Mutating a minibinder against a Burkholderiales phospholipid synthase

The target is a phosphatidylserine/phosphatidylglycerophosphate/cardiolipin synthase from Burkholderiales, or possibly one domain of it.

Target sequence: MSIYVIDGVRINAANDRVTHVRWGQVNPRNNQWANPAGPGIDEVIRAVDAIQGGDEVWTVFPVQGQTVLGPQVTVVVYPGGLEGIETADAANHPGRTMLDLPRI

Starting binder: ESARERAKRYIRENEEEVRELIEAGKLDALLFKFRNAINGNGSFFLGDDDDDAEEFLERALEEFERLLEEFKERLRRR

The two are predicted to dock like this:
Amino acid sequence: MSIYVIDGVRINAANDRVTHVRWGQVNPRNNQWANPAGPGIDEVIRAVDAIQGGDEVWTVFPVQGQTVLGPQVTVVVYPGGLEGIETADAANHPGRTMLDLPRI
Amino acid sequence: ESARERAKRYIRENEEEVRELIEAGKLDALLFKFRNAINGNGSFFLGDDDDDAEEFLERALEEFERLLEEFKERLRRR
């Protein structure tokens, strides 16, 4: 299993769902990107597949010039059976949702 | 509070999750959660000027791993 971190998103035209993520695997011992090139951009289905495969996906947010850990990411199912991602426990983390991440 | 005492407290306060992750073989998830819990509201990415903080976190992770081995042994002794 691996740990991934999302630091940015692309949102659909309706402004309500993630279509792409900027993300990468991190080393859990030091929180550095596993790939020295840093994060890459992938379609959201790649994050869905990672979570469903047993990996953990987390968010990070810019706060006052620093990057801080945000909530864990979970898979959600929309009407029509489409899969996406949202931050876990959103009601307890206002301002730390997928839609609050920097745009790519 | 020392690195070992922080690790002991974390395991004590999160025993169910620690046990679940050990049983699932998810050590990396445990290390990630522990490191970020003791880093608190600190920067996720530590820079070159954060050597003292990084050194403390690395030592705390080492203590945490030792305590996890002890915890696993206690689970086997039933």

Every structure and binding effect here is inferred by computation, not observed in an experiment.

1. The starting binder is our first template, the best design so far. On its second helix, F32 rests against target I3, V26, P28, W58 and L69, while R35 touches target N30 and N31, hydrogen-bonding to N30's backbone. How does F32Y+R35M compare? It probably falls far short. The pose shifts, Y32 trades L69 for V5, and M35 loses the hydrogen bond. A hydroxyl may suit this greasy patch poorly, though either mutation could be responsible.

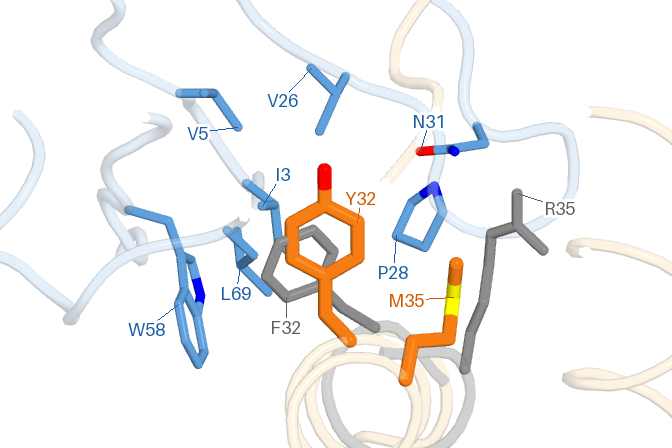
F32Y+R35M near target I3, V26, P28, N31 and W58, with old side chains gray, new ones orange and target residues blue. Only one of the repeated predictions is pictured each time, with dashes for its possible hydrogen bonds; some don't hold up in repeat predictions, and the text doesn't count them.

2. Binder loop residue F45 touches target N31, W33 and T67, and E65, on the third helix, forms a salt bridge with target R29. What is the net effect of F45I+E65R? A large predicted loss. No reliable binding arrangement emerges. Removing a flat ring and placing arginine opposite arginine are both plausible causes.

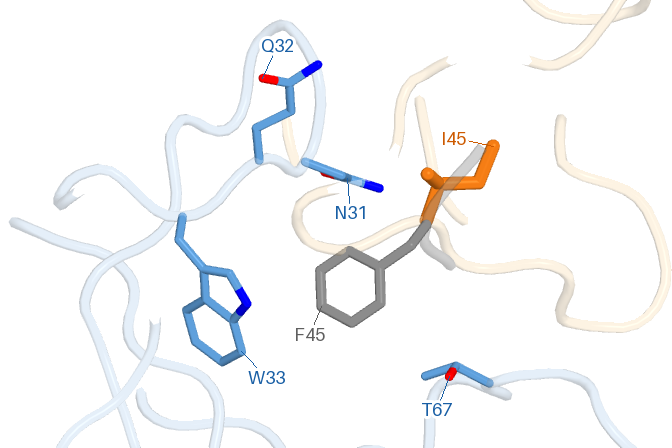
F45I beside target N31, Q32, W33 and T67.

3. Binder A29, on the second helix, touches target M1, and L61, on the third, touches target R29. Is A29R+L61Q stronger or weaker? Much weaker, by prediction. The new arginine pairs with target E56, but binder K33 loses that partner, and Q61 only grazes target R29. The new salt bridge apparently just replaces an existing one.

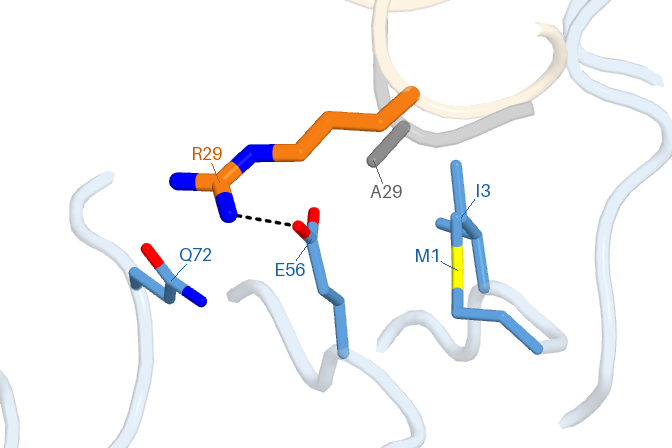
A29R beside target M1, I3 and E56.

4. On the binder's second helix, N36 hydrogen-bonds to target N31 and touches L69; loop residue D49 has no lasting contact. Does N36Q+D49M compromise recognition? Yes, severely in the model. Q36 keeps L69 but loses the hydrogen bond, and M49 finds no partner. One extra carbon may carry the amide out of position.

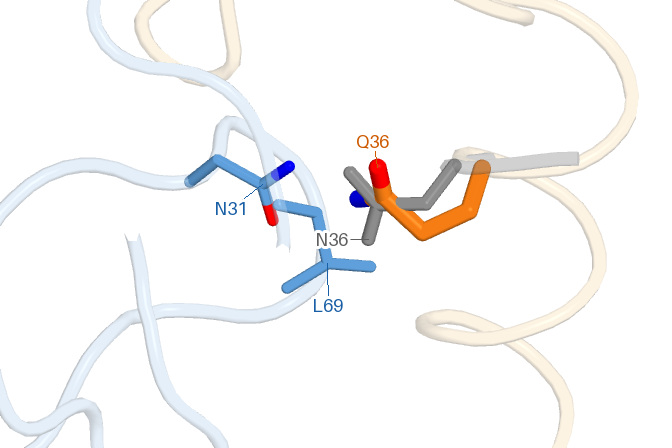
N36Q beside target N31 and L69.

5. Binder F32 covers the patch around target W58. Loop residue F44 nestles among target V5, N31, V60, T67 and L69, pairing backbones with T67. How does F32R+F44A fare? Probably far worse. The model cannot place the binder with confidence. Swapping two rings for a charge and a methyl group likely strips away much of the hydrophobic interface.

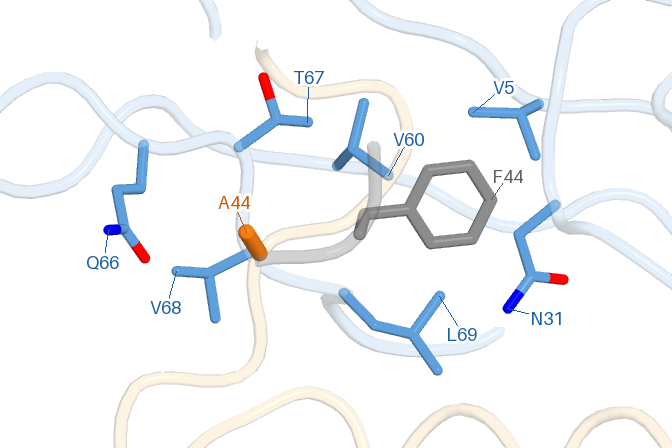
F44A beside target V5, N31, V60, T67 and L69.

6. Binder K26, in a loop, and A29 both touch target M1. What does K26Q+A29F do to binding overall? It brings a large computed loss. Q26 retains M1, whereas F29 lies against target E56 and W58, and binder F32 leaves target V26. The added bulk may nudge the helix off its seat.

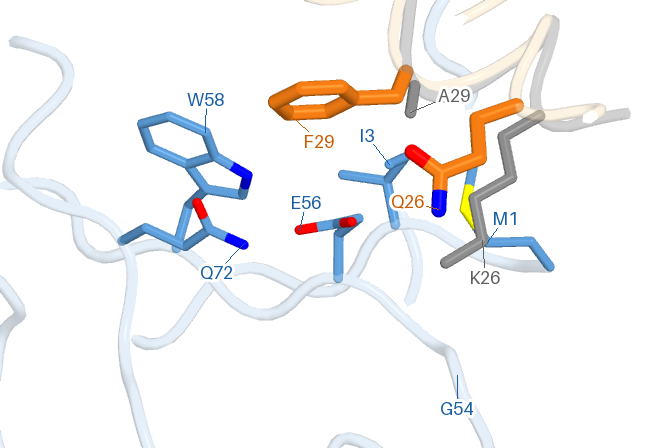
K26Q+A29F beside target M1, E56 and W58.

7. Binder F44 sits against target V5, V60 and L69, and E65 pairs with target R29. Is F44Y+E65I the stronger or weaker binder? It is predicted to be far weaker. With no dependable pose, we can only suspect an ill-fitting hydroxyl, the missing negative charge, or both.

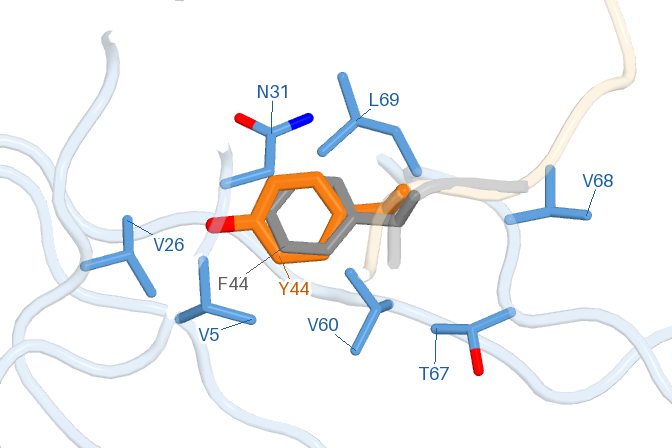
F44Y beside target V5, V60, T67 and L69.

8. Binder A29 meets target M1, and E65 offsets the charge of target R29. Does A29P+E65W impair recognition? Yes, the predicted damage is large. P29 touches M1 and E56, but W65 hardly reaches target R29, and binder L61 loses it too. Tryptophan cannot form the salt bridge, and proline may strain the helix.

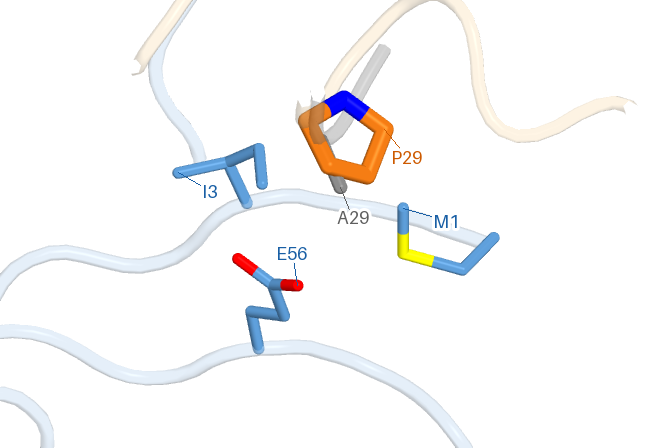
A29P beside target M1, I3 and E56.

9. Binder R35 lies along target N30 and N31, and L61 leans on target R29. How does R35Y+L61M measure up? It probably outperforms the template. Y35 keeps the hydrogen bond to N30's backbone and adds contact with R29, M61 stays on R29, and binder L31 gains target P28. Tyrosine plausibly offers a broad surface without a positive charge near R29, though the credit cannot be divided. This variant becomes the template.

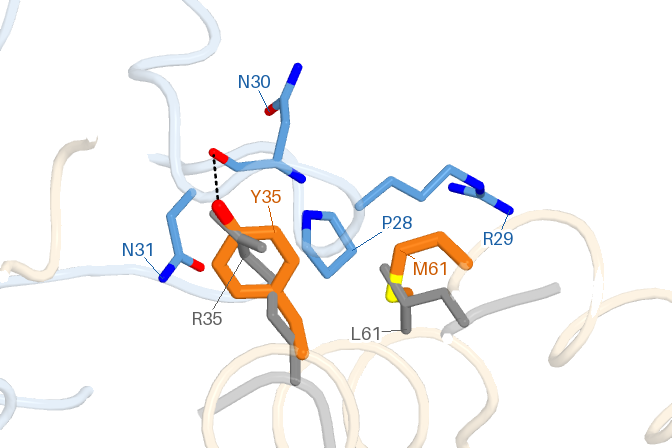
R35Y+L61M beside target P28, R29, N30 and N31.

10. Binder F32 spans target I3, V26, P28, W58 and L69, while loop residue L46 has no steady partner. What is the net effect of F32L+L46A? A large modelled loss. L32 gains a backbone hydrogen bond to target N31 but keeps only I3 and L69 of its old neighbours, and A46 merely brushes target Q32. Binder K33's salt bridge also goes. Leucine seems too small to cover the patch.

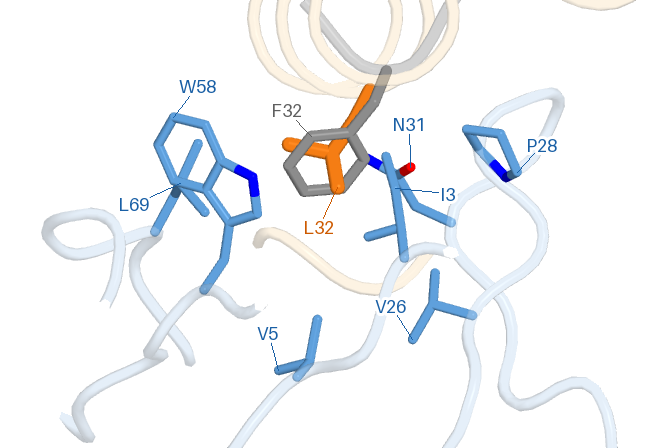
F32L beside target I3, V26, P28, W58 and L69.

11. Binder L31, on the second helix, touches target P28 and R29; F44 occupies the site around target V60; and L46 is unengaged. Is L31F+F44M+L46F stronger or weaker? Far weaker, the model suggests. F31 loses P28, M44 keeps the backbone pairing with target T67 but loses L69, and F46 scarcely meets target Q32. Flexible methionine may fill the site less well than a ring.

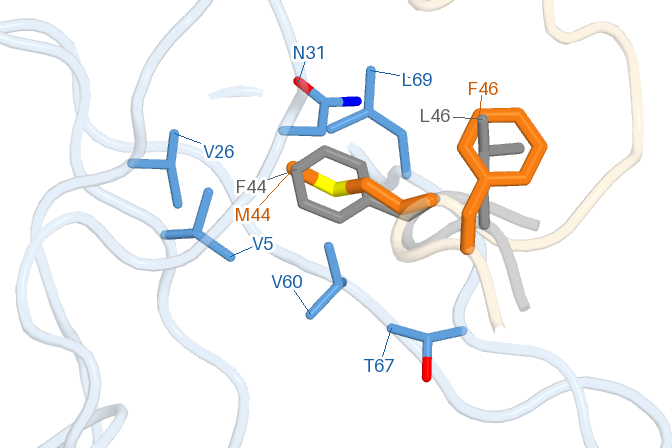
F44M+L46F, with target V5, N31, V60, T67 and L69.

12. Binder F32 and F44 cover neighbouring hydrophobic patches that share target L69. Does F32W+F44W compromise recognition? Yes, heavily, according to the prediction. No convincing complex forms, perhaps because at least one site cannot accommodate the larger ring.

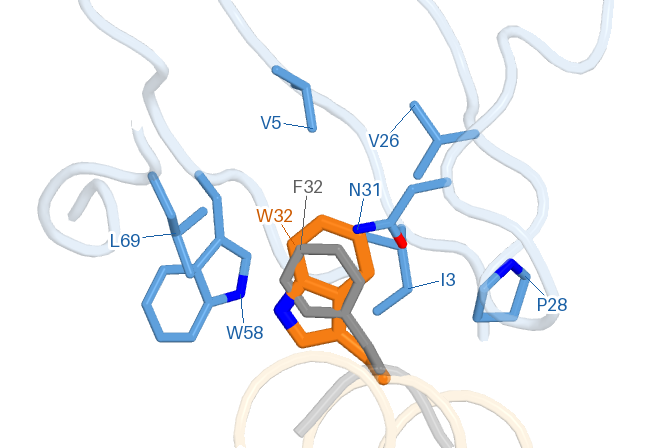
F32W beside target I3, V26, P28, W58 and L69.

13. Binder E20, on the first helix, has no stable contact, while F44 reaches target V5, N31, V60, T67 and L69. How does E20R+F44I compare? It probably does far worse. R20 remains unengaged, and I44 keeps V60, L69 and the backbone pairing but loses V5 and N31. Shape appears to matter here as well as hydrophobicity.

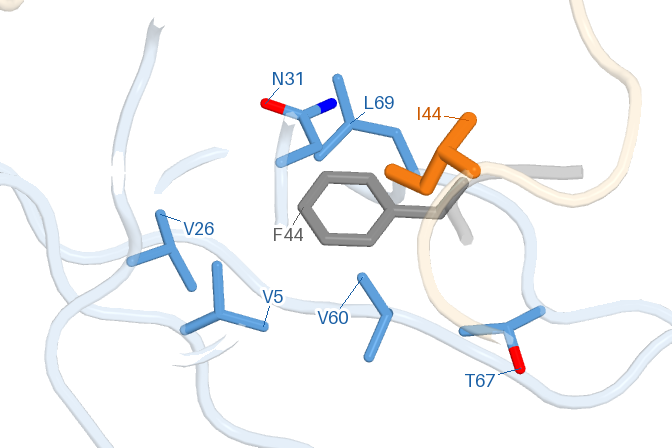
F44I beside target V5, N31, V60, T67 and L69.

14. Binder Y35 lines target R29, N30 and N31, and F45 touches target N31, W33 and T67. What is the net result of Y35Q+F45Q? A predicted loss, though milder than the earlier ones. Q35 hydrogen-bonds to target N31 and the backbone of P28, but Q45 loses W33 and T67. The new polar bonds apparently cannot repay the lost aromatic packing.

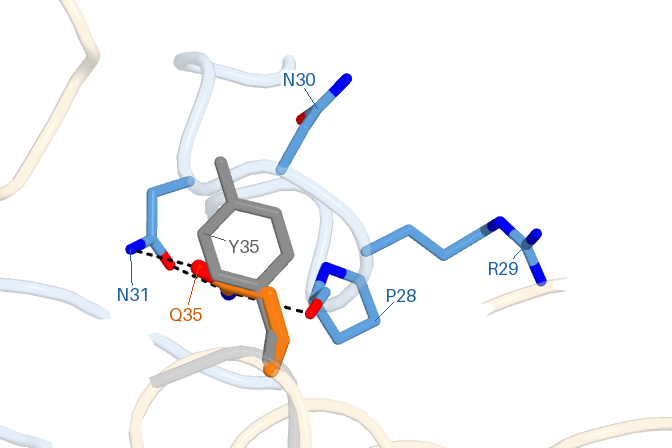
Y35Q beside target P28, R29, N30 and N31.

15. Binder loop residue S43 touches target Q66, while N39 and E62, on the second and third helices, lack steady contacts. Is N39K+S43E+E62D stronger or weaker? Stronger, by prediction. E43 adds packing and a hydrogen bond to target T67's backbone, D62 forms a salt bridge with target R29, and K39 just grazes target N31. Securing both the loop and the third helix may explain the gain, but no mutation is tested alone. All three enter the template.

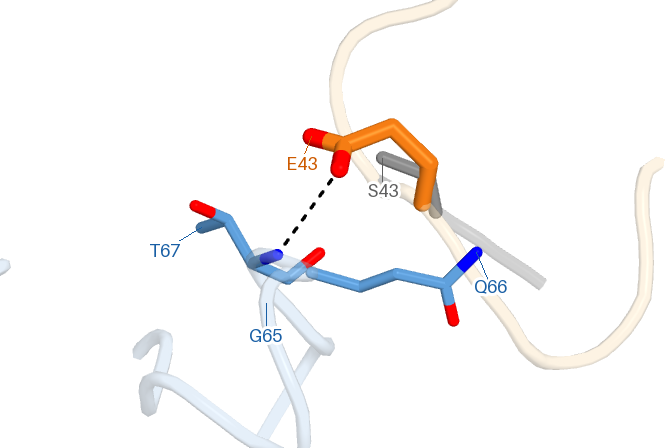
S43E beside target G65, Q66 and T67.

16. Binder A24, on the first helix, has no regular partner, and K33, on the second, pairs with target E56. Does A24E+K33R compromise recognition? No, predicted recognition is about the same. R33 preserves the salt bridge and E24 stays unengaged, suggesting that either positive side chain serves. The template is unchanged.

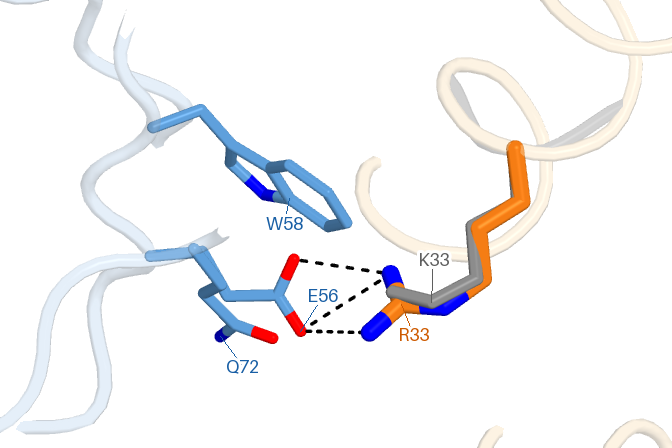
K33R beside target E56, W58 and Q72.

17. Binder K33 pairs with target E56, L46 now makes a backbone hydrogen bond with target Q32, and K72, on the third helix, has no steady contact. How does K33R+L46Q+K72R compare? It probably matches the template, which stays. R33 holds the salt bridge, Q46 only skims Q32, R72 finds no partner, and binder E43 loses target Q66. Those lost contacts seem to matter little.

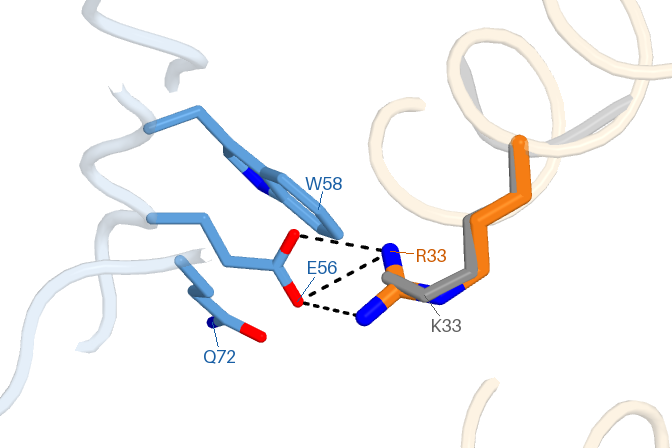
K33R, with target E56, W58 and Q72 nearby.

The best design is the round 15 variant, which carries R35Y+N39K+S43E+L61M+E62D and is predicted to bind better than the start, with a confidently modelled interface.

Final binder: ESARERAKRYIRENEEEVRELIEAGKLDALLFKFYNAIKGNGEFFLGDDDDDAEEFLERAMDEFERLLEEFKERLRRR

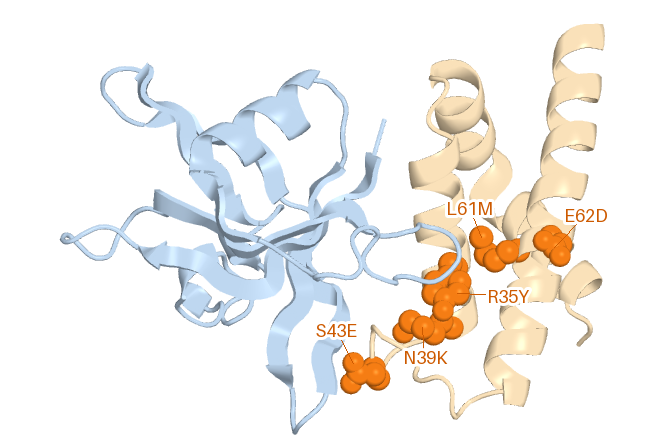
The final complex, with the target pale blue, the binder pale orange and side chains that differ from the start as orange spheres.

What does this target want? Since mutations always come in groups, each preference is an inference. The predictions favor phenylalanine at binder positions 32 and 44, covering the hydrophobic surface of target I3, V5, V26, W58, V60 and L69, with F44's backbone paired to target T67. Every variant replacing either ring fares far worse, whether the substitute is smaller, larger or more polar. They also favor F45 against target W33 and Y35 along target R29 to N31.

Around this core, the predictions favor binder N36 for its hydrogen bond to target N31, E43 at target T67's backbone, and lysine or arginine at 33 opposite target E56. Target R29 appears best met by acidic side chains at binder 62 and 65, with methionine at 61. They argue against bulk or proline at binder 29, a longer amide at 36, and losing the negative charge at 65.